# Tuning an antibody Fv against a Lactobacillus LysR-type protein

Target, an HTH lysR-type domain-containing protein from Lactobacillus: MNDPDIMLNYLETLLKESNFTRAAEHLYISQPYLTQLIKRVEKKLGTTIINRDKVPFTLTESGQIYYQYLEC

Starting antibody Fv: VH: QVQLVQSGAEVKKPGASVKVSCKASGYSSTKYPVSWVRQAPGQGIEWMGWIVPLFDLTNYAQKVQGRVTMTTDRSTSTAYMDLRSLRSDDTAVYYCARYVREFNDNGISKKSKYVWGQGTTVTVSS VL: DVVMTQSPLSLPVTLGQPASISCRSSQSLVDSLGRNKLNWFQQRPGQSPRRLIYKISNRQSGVPDRFSGSGSGTDFTLKISRVEAEDVGFYYCMQKTGMSSTFGGGTKVEIK

Backbone model:
């Protein structure tokens, strides 16, 4: 079950660290798990939610909508 | 700045339907969640449901389940709430609402707010 | 559905005095991370509602610090430390669990 508050915590930490390895360390989870979780969300939505080509990481438009869905 | 403008007042007879519109100005909002609430005269606020277009999801309050449909039209940036089989106790002011968080180039802003439409009065009388 | 019960229904108050509004839920609002999604809204006469407090005790940006929220589990409180004339109106608690929401019945704050 994807708890929205857990997902928010993961997403916020990932954006703050702008690094999957560091974010996973702060969250006490494996980096492969975090990466796979983000990929599954993007596949389900049919679009990216994080722009990884830029440092720091930012939310795409769909990522902003997803964030608001979780927070709402 | 996001602004929500709702359709005008409606007078209906029992058994009819009403479709209230909620048009967003500013940034495209056809993907964003929209909540609908109502407020009967002299009474409190009742949540009716919400639509999350990004996930193609709706969730309706049990009291109106089966009588309500919430949709969006992406070409006009408009959300709709269609309430069928109207009864006198459906008389209320209907509001659309949207949770808005400001995002900036560096990440997530701490600023957020609910943006509300101006309300649409629906009167159901025989 | 989660039922939210507010008290009092009407709260006449003298300017400059404290006010306290209570909200009780029919079920615990604690999520898997120990957090409650309990909000407080204000509706001034003739206006749409606005959010004052989210997640029990966090003030919305732009809300004066005379407003504070507290509580846990099933019992929650909104306090106004010193009521001002602009605080007249209706106050509602709202819970959000999963995809659904429920409002309390409301409390009318008025200056006596």

The site centres on a target helix bearing Ile65, Gln68, Tyr69 and Glu71, followed by the terminal Cys72. The heavy chain's binding loops (CDRs) cover most of this stretch, while the light chain also reaches Asp5 and Ile6.

All structures and binding outcomes here are computational estimates, and none has been measured.

Numbering runs sequentially along each chain. Antibody residues are labelled heavy or light, and unlabelled residues belong to the target. Each variant is compared with the parent, the best design so far, and its substitutions carry forward only if it replaces that parent.

## 1. CDR-H3

Is the antibody predicted to bind better with heavy p.Tyr114Phe?

Result: No, about the same. Heavy Tyr114 only grazes Cys72, and phenylalanine makes no lasting contact. The missing hydroxyl seems to matter little at this fringe position.

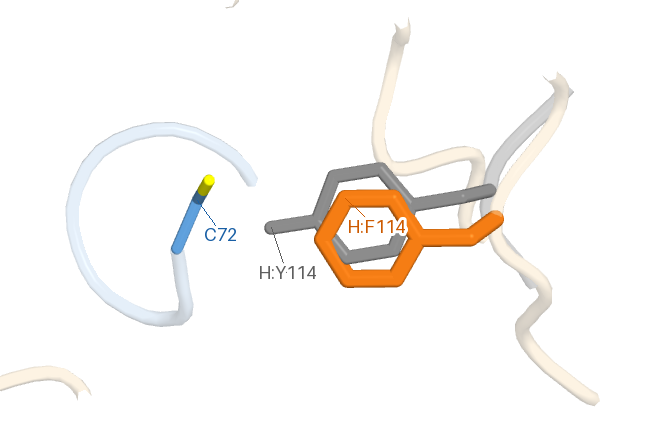
Heavy p.Tyr114Phe near Cys72, with the old side chain gray, the new one orange and the target blue. In every panel, a dashed line is a polar contact in that particular model; the discussion ignores those that don't recur across predictions.

## 2. CDR-H2 and CDR-H3

How does heavy p.Leu54Ile + p.Arg101Gln affect the modelled bound state?

Result: It is essentially unaltered. Heavy Ile54 keeps Ile65 but lets go of Leu45 and Tyr66. Heavy Gln101 still lies against Tyr67 and Gln68, but loses arginine's backbone hydrogen bond with Gln68 and its salt bridge to Glu71. Light Lys55 now pairs with Glu71, which may compensate.

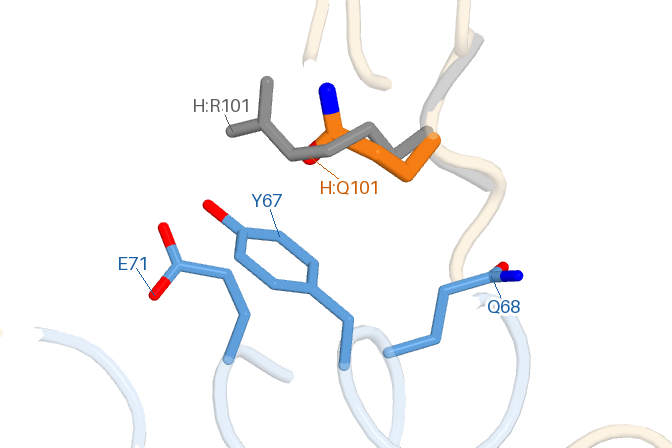
Heavy p.Arg101Gln with Tyr67, Gln68 and Glu71.

## 3. CDR-H3

Would heavy p.Phe103Gly be expected to mature affinity?

Result: No, predicted affinity stays flat. The ring of heavy Phe103 rests on Leu59, Gln64, Tyr67 and Gln68, and glycine gives up all of this. The contacts do not explain why the loss costs so little.

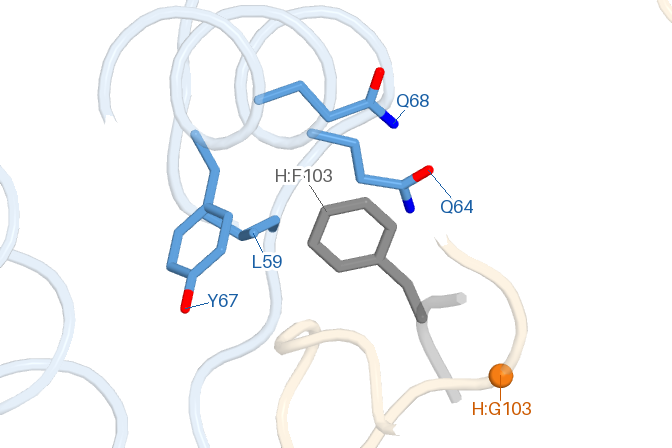
Heavy p.Phe103Gly with Leu59, Gln64, Tyr67 and Gln68.

## 4. CDR-H2

Is heavy p.Leu54His a stronger predicted binder than the parent?

Result: No, equivalent. Heavy His54 stays on Ile65 and exchanges leucine's packing against Leu45 and Tyr66 for a hydrogen bond to Ser62. A polar contact apparently serves about as well as the hydrophobic ones.

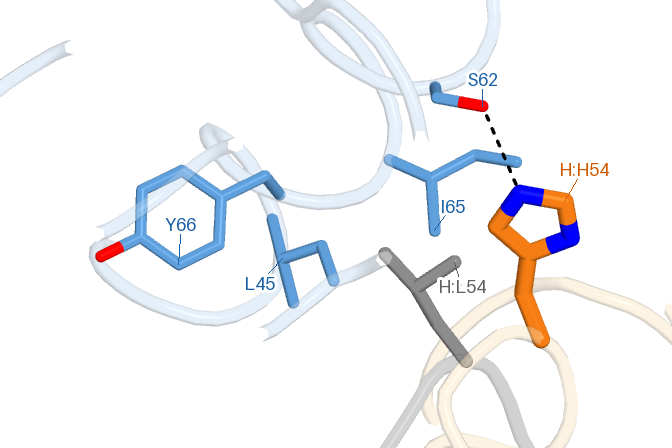
Heavy p.Leu54His with Leu45, Ser62, Ile65 and Tyr66.

## 5. CDR-H1 and CDR-H2

Is heavy p.Pro33Lys + p.Trp50Leu a computed improvement over the parent?

Result: No, it is on par. Heavy Lys33 leaves Tyr69 and hydrogen-bonds to the backbone of Cys72. Heavy Leu50 holds neither of tryptophan's partners, Tyr69 and Cys72. The new bond may offset the lost packing, or the packing may be worth little.

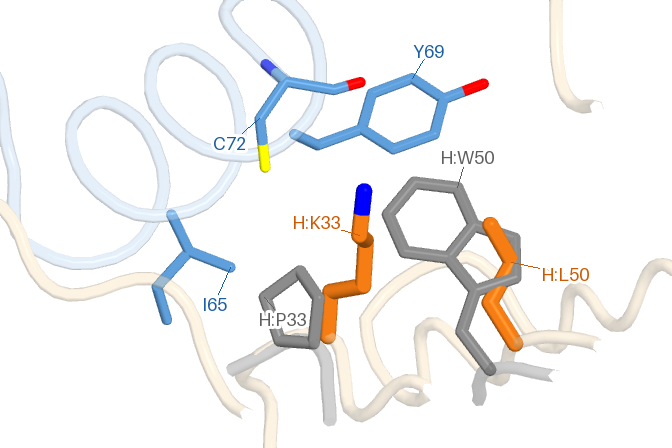
Heavy p.Pro33Lys + p.Trp50Leu with Ile65, Tyr69 and Cys72.

## 6. CDR-H1 and CDR-H3

Does heavy p.Tyr32Phe + p.Tyr114Phe give better predicted binding?

Result: No, about the same. Heavy Phe32 sits against Ile65 and Gln68 just as tyrosine does, and heavy Phe114 again stays off the target. Neither hydroxyl appears necessary.

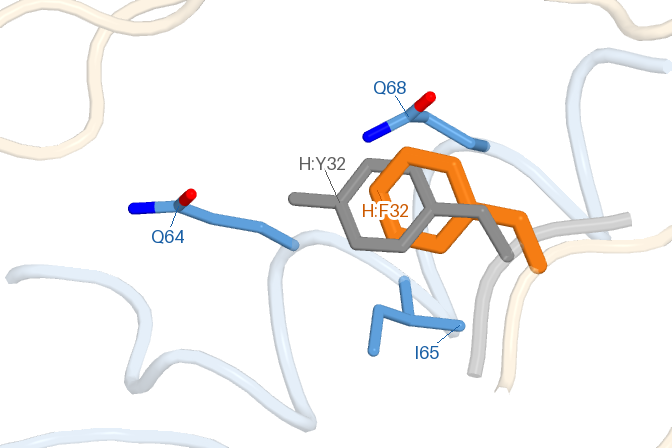
Heavy p.Tyr32Phe with Gln64, Ile65 and Gln68.

## 7. CDR-H3

What does heavy p.Phe103Met do to the modelled bound state?

Result: Its stability is largely unchanged. Methionine retains Gln64 but loses Leu59, Tyr67 and Gln68. Together with the glycine variant, this suggests that the ring contributes less than its broad footprint implies.

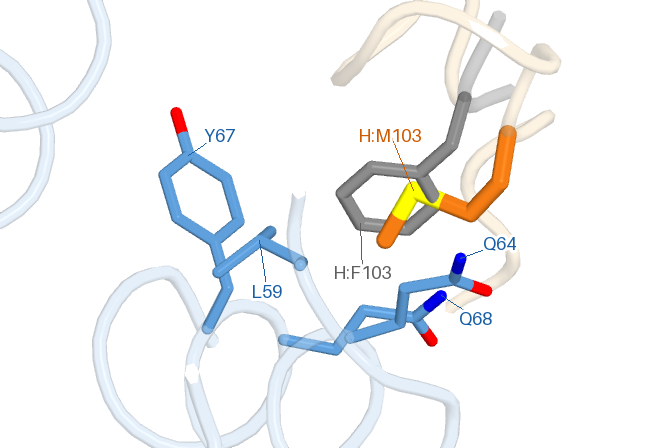
Heavy p.Phe103Met with Leu59, Gln64, Tyr67 and Gln68.

## 8. CDR-L3

Would light p.Met99Phe count as affinity-maturing in the predictions?

Result: Yes, predicted affinity rises, and this variant becomes the parent. Methionine touches only Tyr69, whereas phenylalanine also reaches Met1, Pro4 and Leu70. Light Lys96 gains a hydrogen bond to the Leu70 backbone as well. The broad, rigid ring probably fills a hydrophobic patch where the two ends of the target sequence meet.

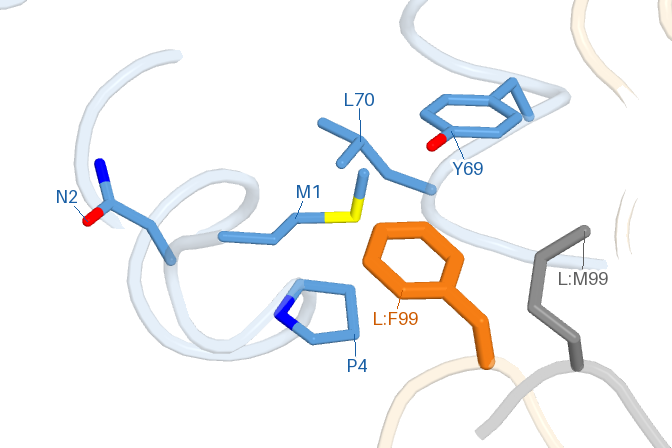
Light p.Met99Phe with Met1, Asn2, Pro4, Tyr69 and Leu70.

## 9. CDR-H1 and CDR-H2

Is heavy p.Tyr32His + p.Trp50Leu expected to bind more strongly than the parent?

Result: Yes, the prediction is far stronger, and this is the new parent. Heavy His32 keeps Ile65 and releases Gln68, while heavy Leu50 takes over tryptophan's contact with Tyr69. Nearby, heavy Asn59 gains a hydrogen bond to Tyr69, heavy Pro33 moves from Tyr69 to Cys72, and heavy Tyr99 meets Gln68.

The smaller side chains may let the loops settle more snugly around the helix. Neither substitution earns the credit alone, and heavy Leu50 brought no gain alongside heavy Lys33 in variant 5.

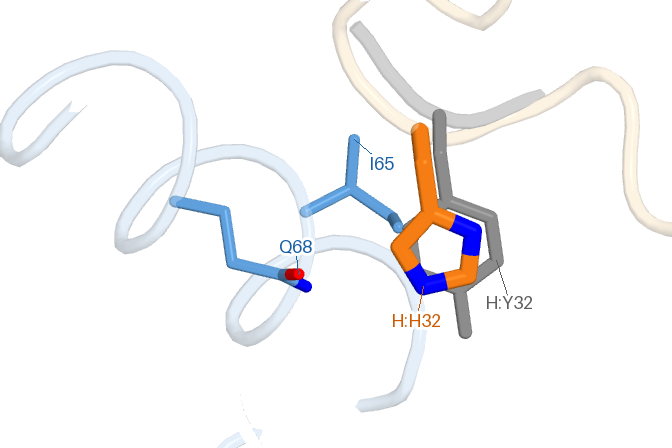
Heavy p.Tyr32His with Ile65 and Gln68.

## 10. CDR-H2

Does heavy p.Leu50Trp + p.Val52Leu improve on the parent's predicted binding?

Result: No, it is a large step backward. The restored tryptophan touches Cys72 instead of Tyr69, while heavy Leu52 stays on Tyr69 as valine does. Heavy Asn59 loses its hydrogen bond to Tyr69, and heavy Phe55 leaves Ile65. The added bulk plausibly disturbs the fit around Tyr69, though this pair does not separate the two effects.

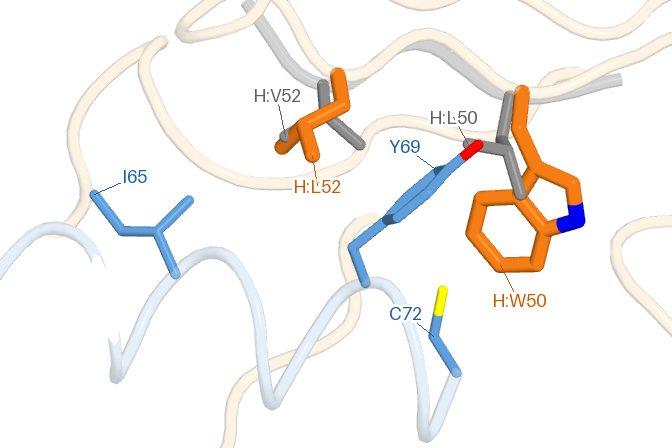
Heavy p.Leu50Trp + p.Val52Leu with Ile65, Tyr69 and Cys72.

## 11. CDR-H2

Is binding predicted to be better with heavy p.Leu57Met?

Result: No, about the same. Leucine and methionine both lean on Tyr69. They are similar in size and both hydrophobic, which probably makes them interchangeable here.

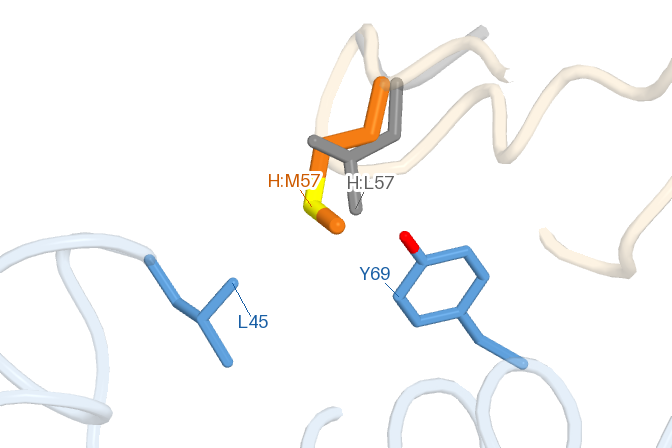
Heavy p.Leu57Met with Leu45 and Tyr69.

## 12. CDR-H2 and CDR-L1

How does the modelled bound state respond to heavy p.Leu50Asp + light p.Asp31Glu?

Result: It is destabilised. Heavy Asp50 loses leucine's contact with Tyr69. Light Glu31 no longer sits close to the like-charged Asp5, which should if anything help. The likelier cost is a carboxylate, expensive to strip of water, replacing a hydrophobic group beside Tyr69, although that substitution is not tested alone.

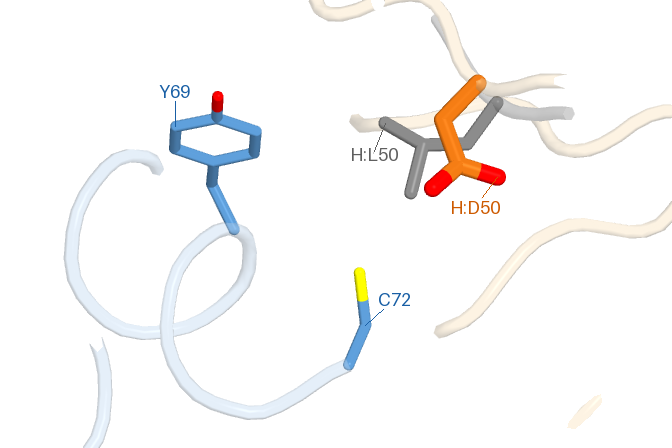
Heavy p.Leu50Asp with Tyr69 and Cys72.

## 13. CDR-L1

Is light p.Asp31Ser predicted to be an affinity-maturing substitution?

Result: No, computed affinity stays level. Serine removes the negative charge near Asp5 and makes no lasting contact itself. Light Arg35 gains packing against Asp5 and Leu8, with no evident benefit. The repulsion is probably mild.

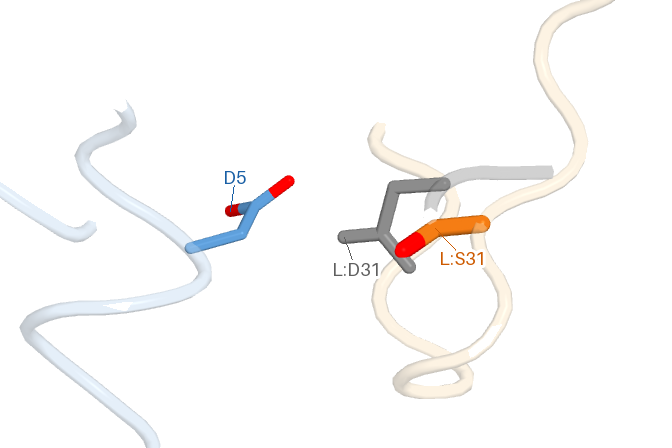
Light p.Asp31Ser near Asp5.

## 14. CDR-H3

Is heavy p.Gly107Arg + p.Ile108Pro modelled as a stronger binder than the parent?

Result: Yes, stronger, and it takes over as the parent. Neither old residue holds the target steadily, heavy Ile108 having lost the contacts it made in the starting design. Heavy Arg107 hydrogen-bonds to the backbones of Leu15 and Phe57 and lies along Leu15, Pro56 and Thr58. Heavy Pro108 nestles against Leu15 and Tyr67, and heavy Asn106 gains a backbone-to-backbone hydrogen bond with Leu59.

Arginine offers reach and several hydrogen-bond donors, while proline restricts the backbone. Together they may anchor a loose loop, but their shares are unknown.

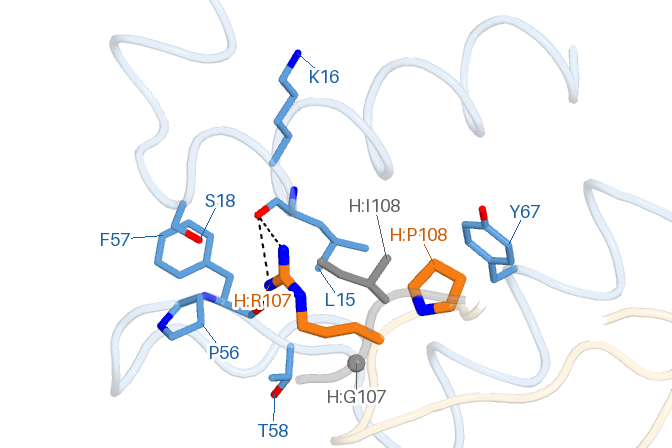
Heavy p.Gly107Arg + p.Ile108Pro with Leu15, Pro56, Phe57, Thr58 and Tyr67.

## 15. CDR-H2 and CDR-L1

Is heavy p.Leu54Tyr + light p.Leu33Val a predicted improvement?

Result: No, it is on par with the parent. Heavy Tyr54 keeps leucine's contacts with Ser62 and Ile65 and adds a hydrogen bond to Ser62. The shorter light Val33 retains Asn9 but drops Ile6, and heavy His32 slips off Ile65. As with heavy His54, bonding to Ser62 comes with no net gain.

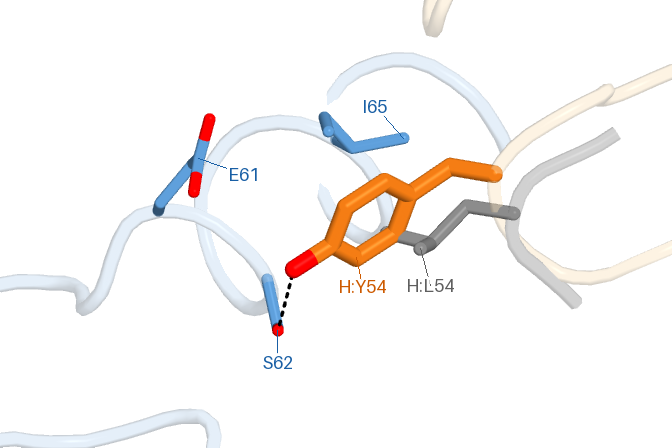
Heavy p.Leu54Tyr with Glu61, Ser62 and Ile65.

## 16. CDR-H2 and CDR-H3

Is the antibody expected to bind better with heavy p.Leu57Lys + p.Arg107Thr?

Result: No, predicted binding is worse. Heavy Lys57 gives up Tyr69, as does nearby heavy Leu50. Heavy Thr107 keeps only Thr58, losing arginine's backbone hydrogen bonds and its packing on Leu15 and Pro56. Heavy Lys31 also loses a salt bridge to Glu61. Threonine seems too short and lysine too polar for these places, and either could explain the decline.

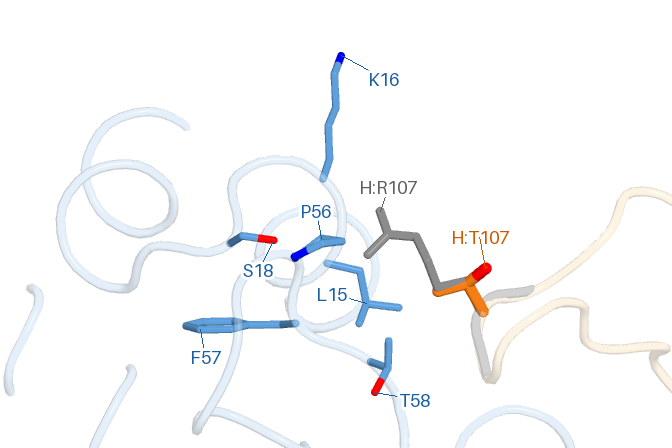
Heavy p.Arg107Thr with Leu15, Pro56, Phe57 and Thr58.

## 17. CDR-H2 and CDR-H3

What is the impact of heavy p.Val52Leu + p.Asp105Asn on the modelled bound state?

Result: It is about as stable as before. Heavy Leu52 preserves the contact with Tyr69, and heavy Asn105 only brushes Thr58, as aspartate does. Since heavy Leu52 is tolerated here, the drop in variant 10 more likely reflects heavy Trp50, alone or crowded by that leucine.

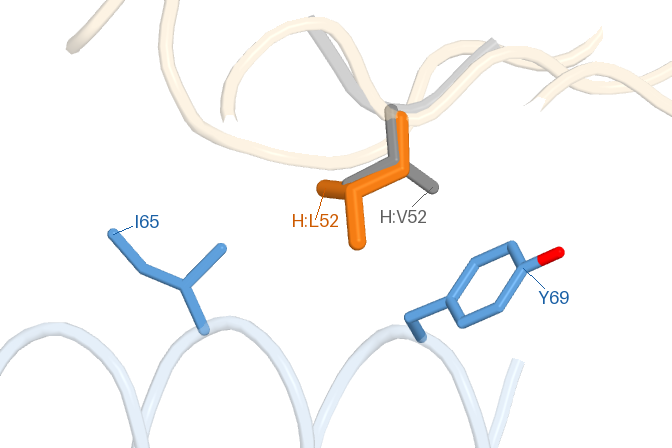
Heavy p.Val52Leu with Ile65 and Tyr69.

## The best design

Variant 14 is the best overall, combining heavy p.Tyr32His + p.Trp50Leu + p.Gly107Arg + p.Ile108Pro with light p.Met99Phe. It is predicted to bind far better than the starting design, and its interface is modelled with confidence.

Final sequence: VH: QVQLVQSGAEVKKPGASVKVSCKASGYSSTKHPVSWVRQAPGQGIEWMGLIVPLFDLTNYAQKVQGRVTMTTDRSTSTAYMDLRSLRSDDTAVYYCARYVREFNDNRPSKKSKYVWGQGTTVTVSS VL: DVVMTQSPLSLPVTLGQPASISCRSSQSLVDSLGRNKLNWFQQRPGQSPRRLIYKISNRQSGVPDRFSGSGSGTDFTLKISRVEAEDVGFYYCMQKTGFSSTFGGGTKVEIK

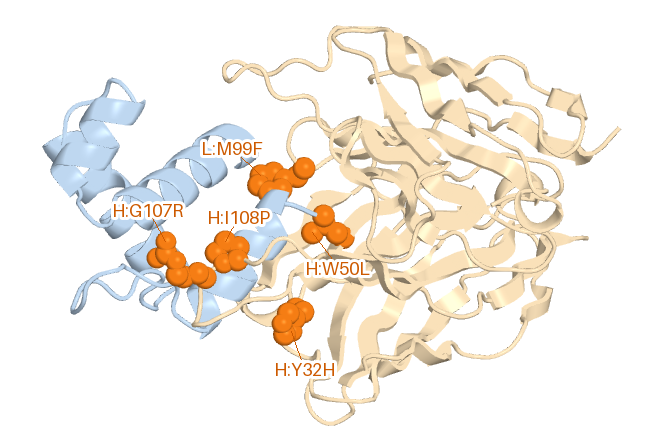
The final complex, with the target pale blue, the antibody pale orange and side chains that differ from the start as orange spheres.

## What this target wants

The predictions favor a compact hydrophobic cradle for Tyr69, made of heavy Pro33, Leu50, Val52 and Leu57, with a hydrogen bond from heavy Asn59. Heavy Leu50 performs best paired with heavy His32, which rests on Ile65. Light position 99 prefers phenylalanine to methionine for spanning Pro4, Tyr69 and Leu70, the only gain traced to a single substitution. In CDR-H3, the favored pair is heavy Arg107 and Pro108, a long hydrogen-bond donor reaching the Leu15 and Phe57 backbones beside a rigid residue on Leu15 and Tyr67.

Heavy Lys31 and Arg101 and light Arg35 and Lys37 meet the acidic Glu61, Glu71, Glu12 and Asp5, respectively, though no variant shows these salt bridges to be essential. Heavy positions 54, 103 and 114 and light position 31 tolerate substitution without predicted gain.

The predictions argue against returning tryptophan to heavy position 50, placing charge at heavy position 50 or 57, and shortening heavy Arg107. Each warning comes from paired substitutions, so each remains an inference.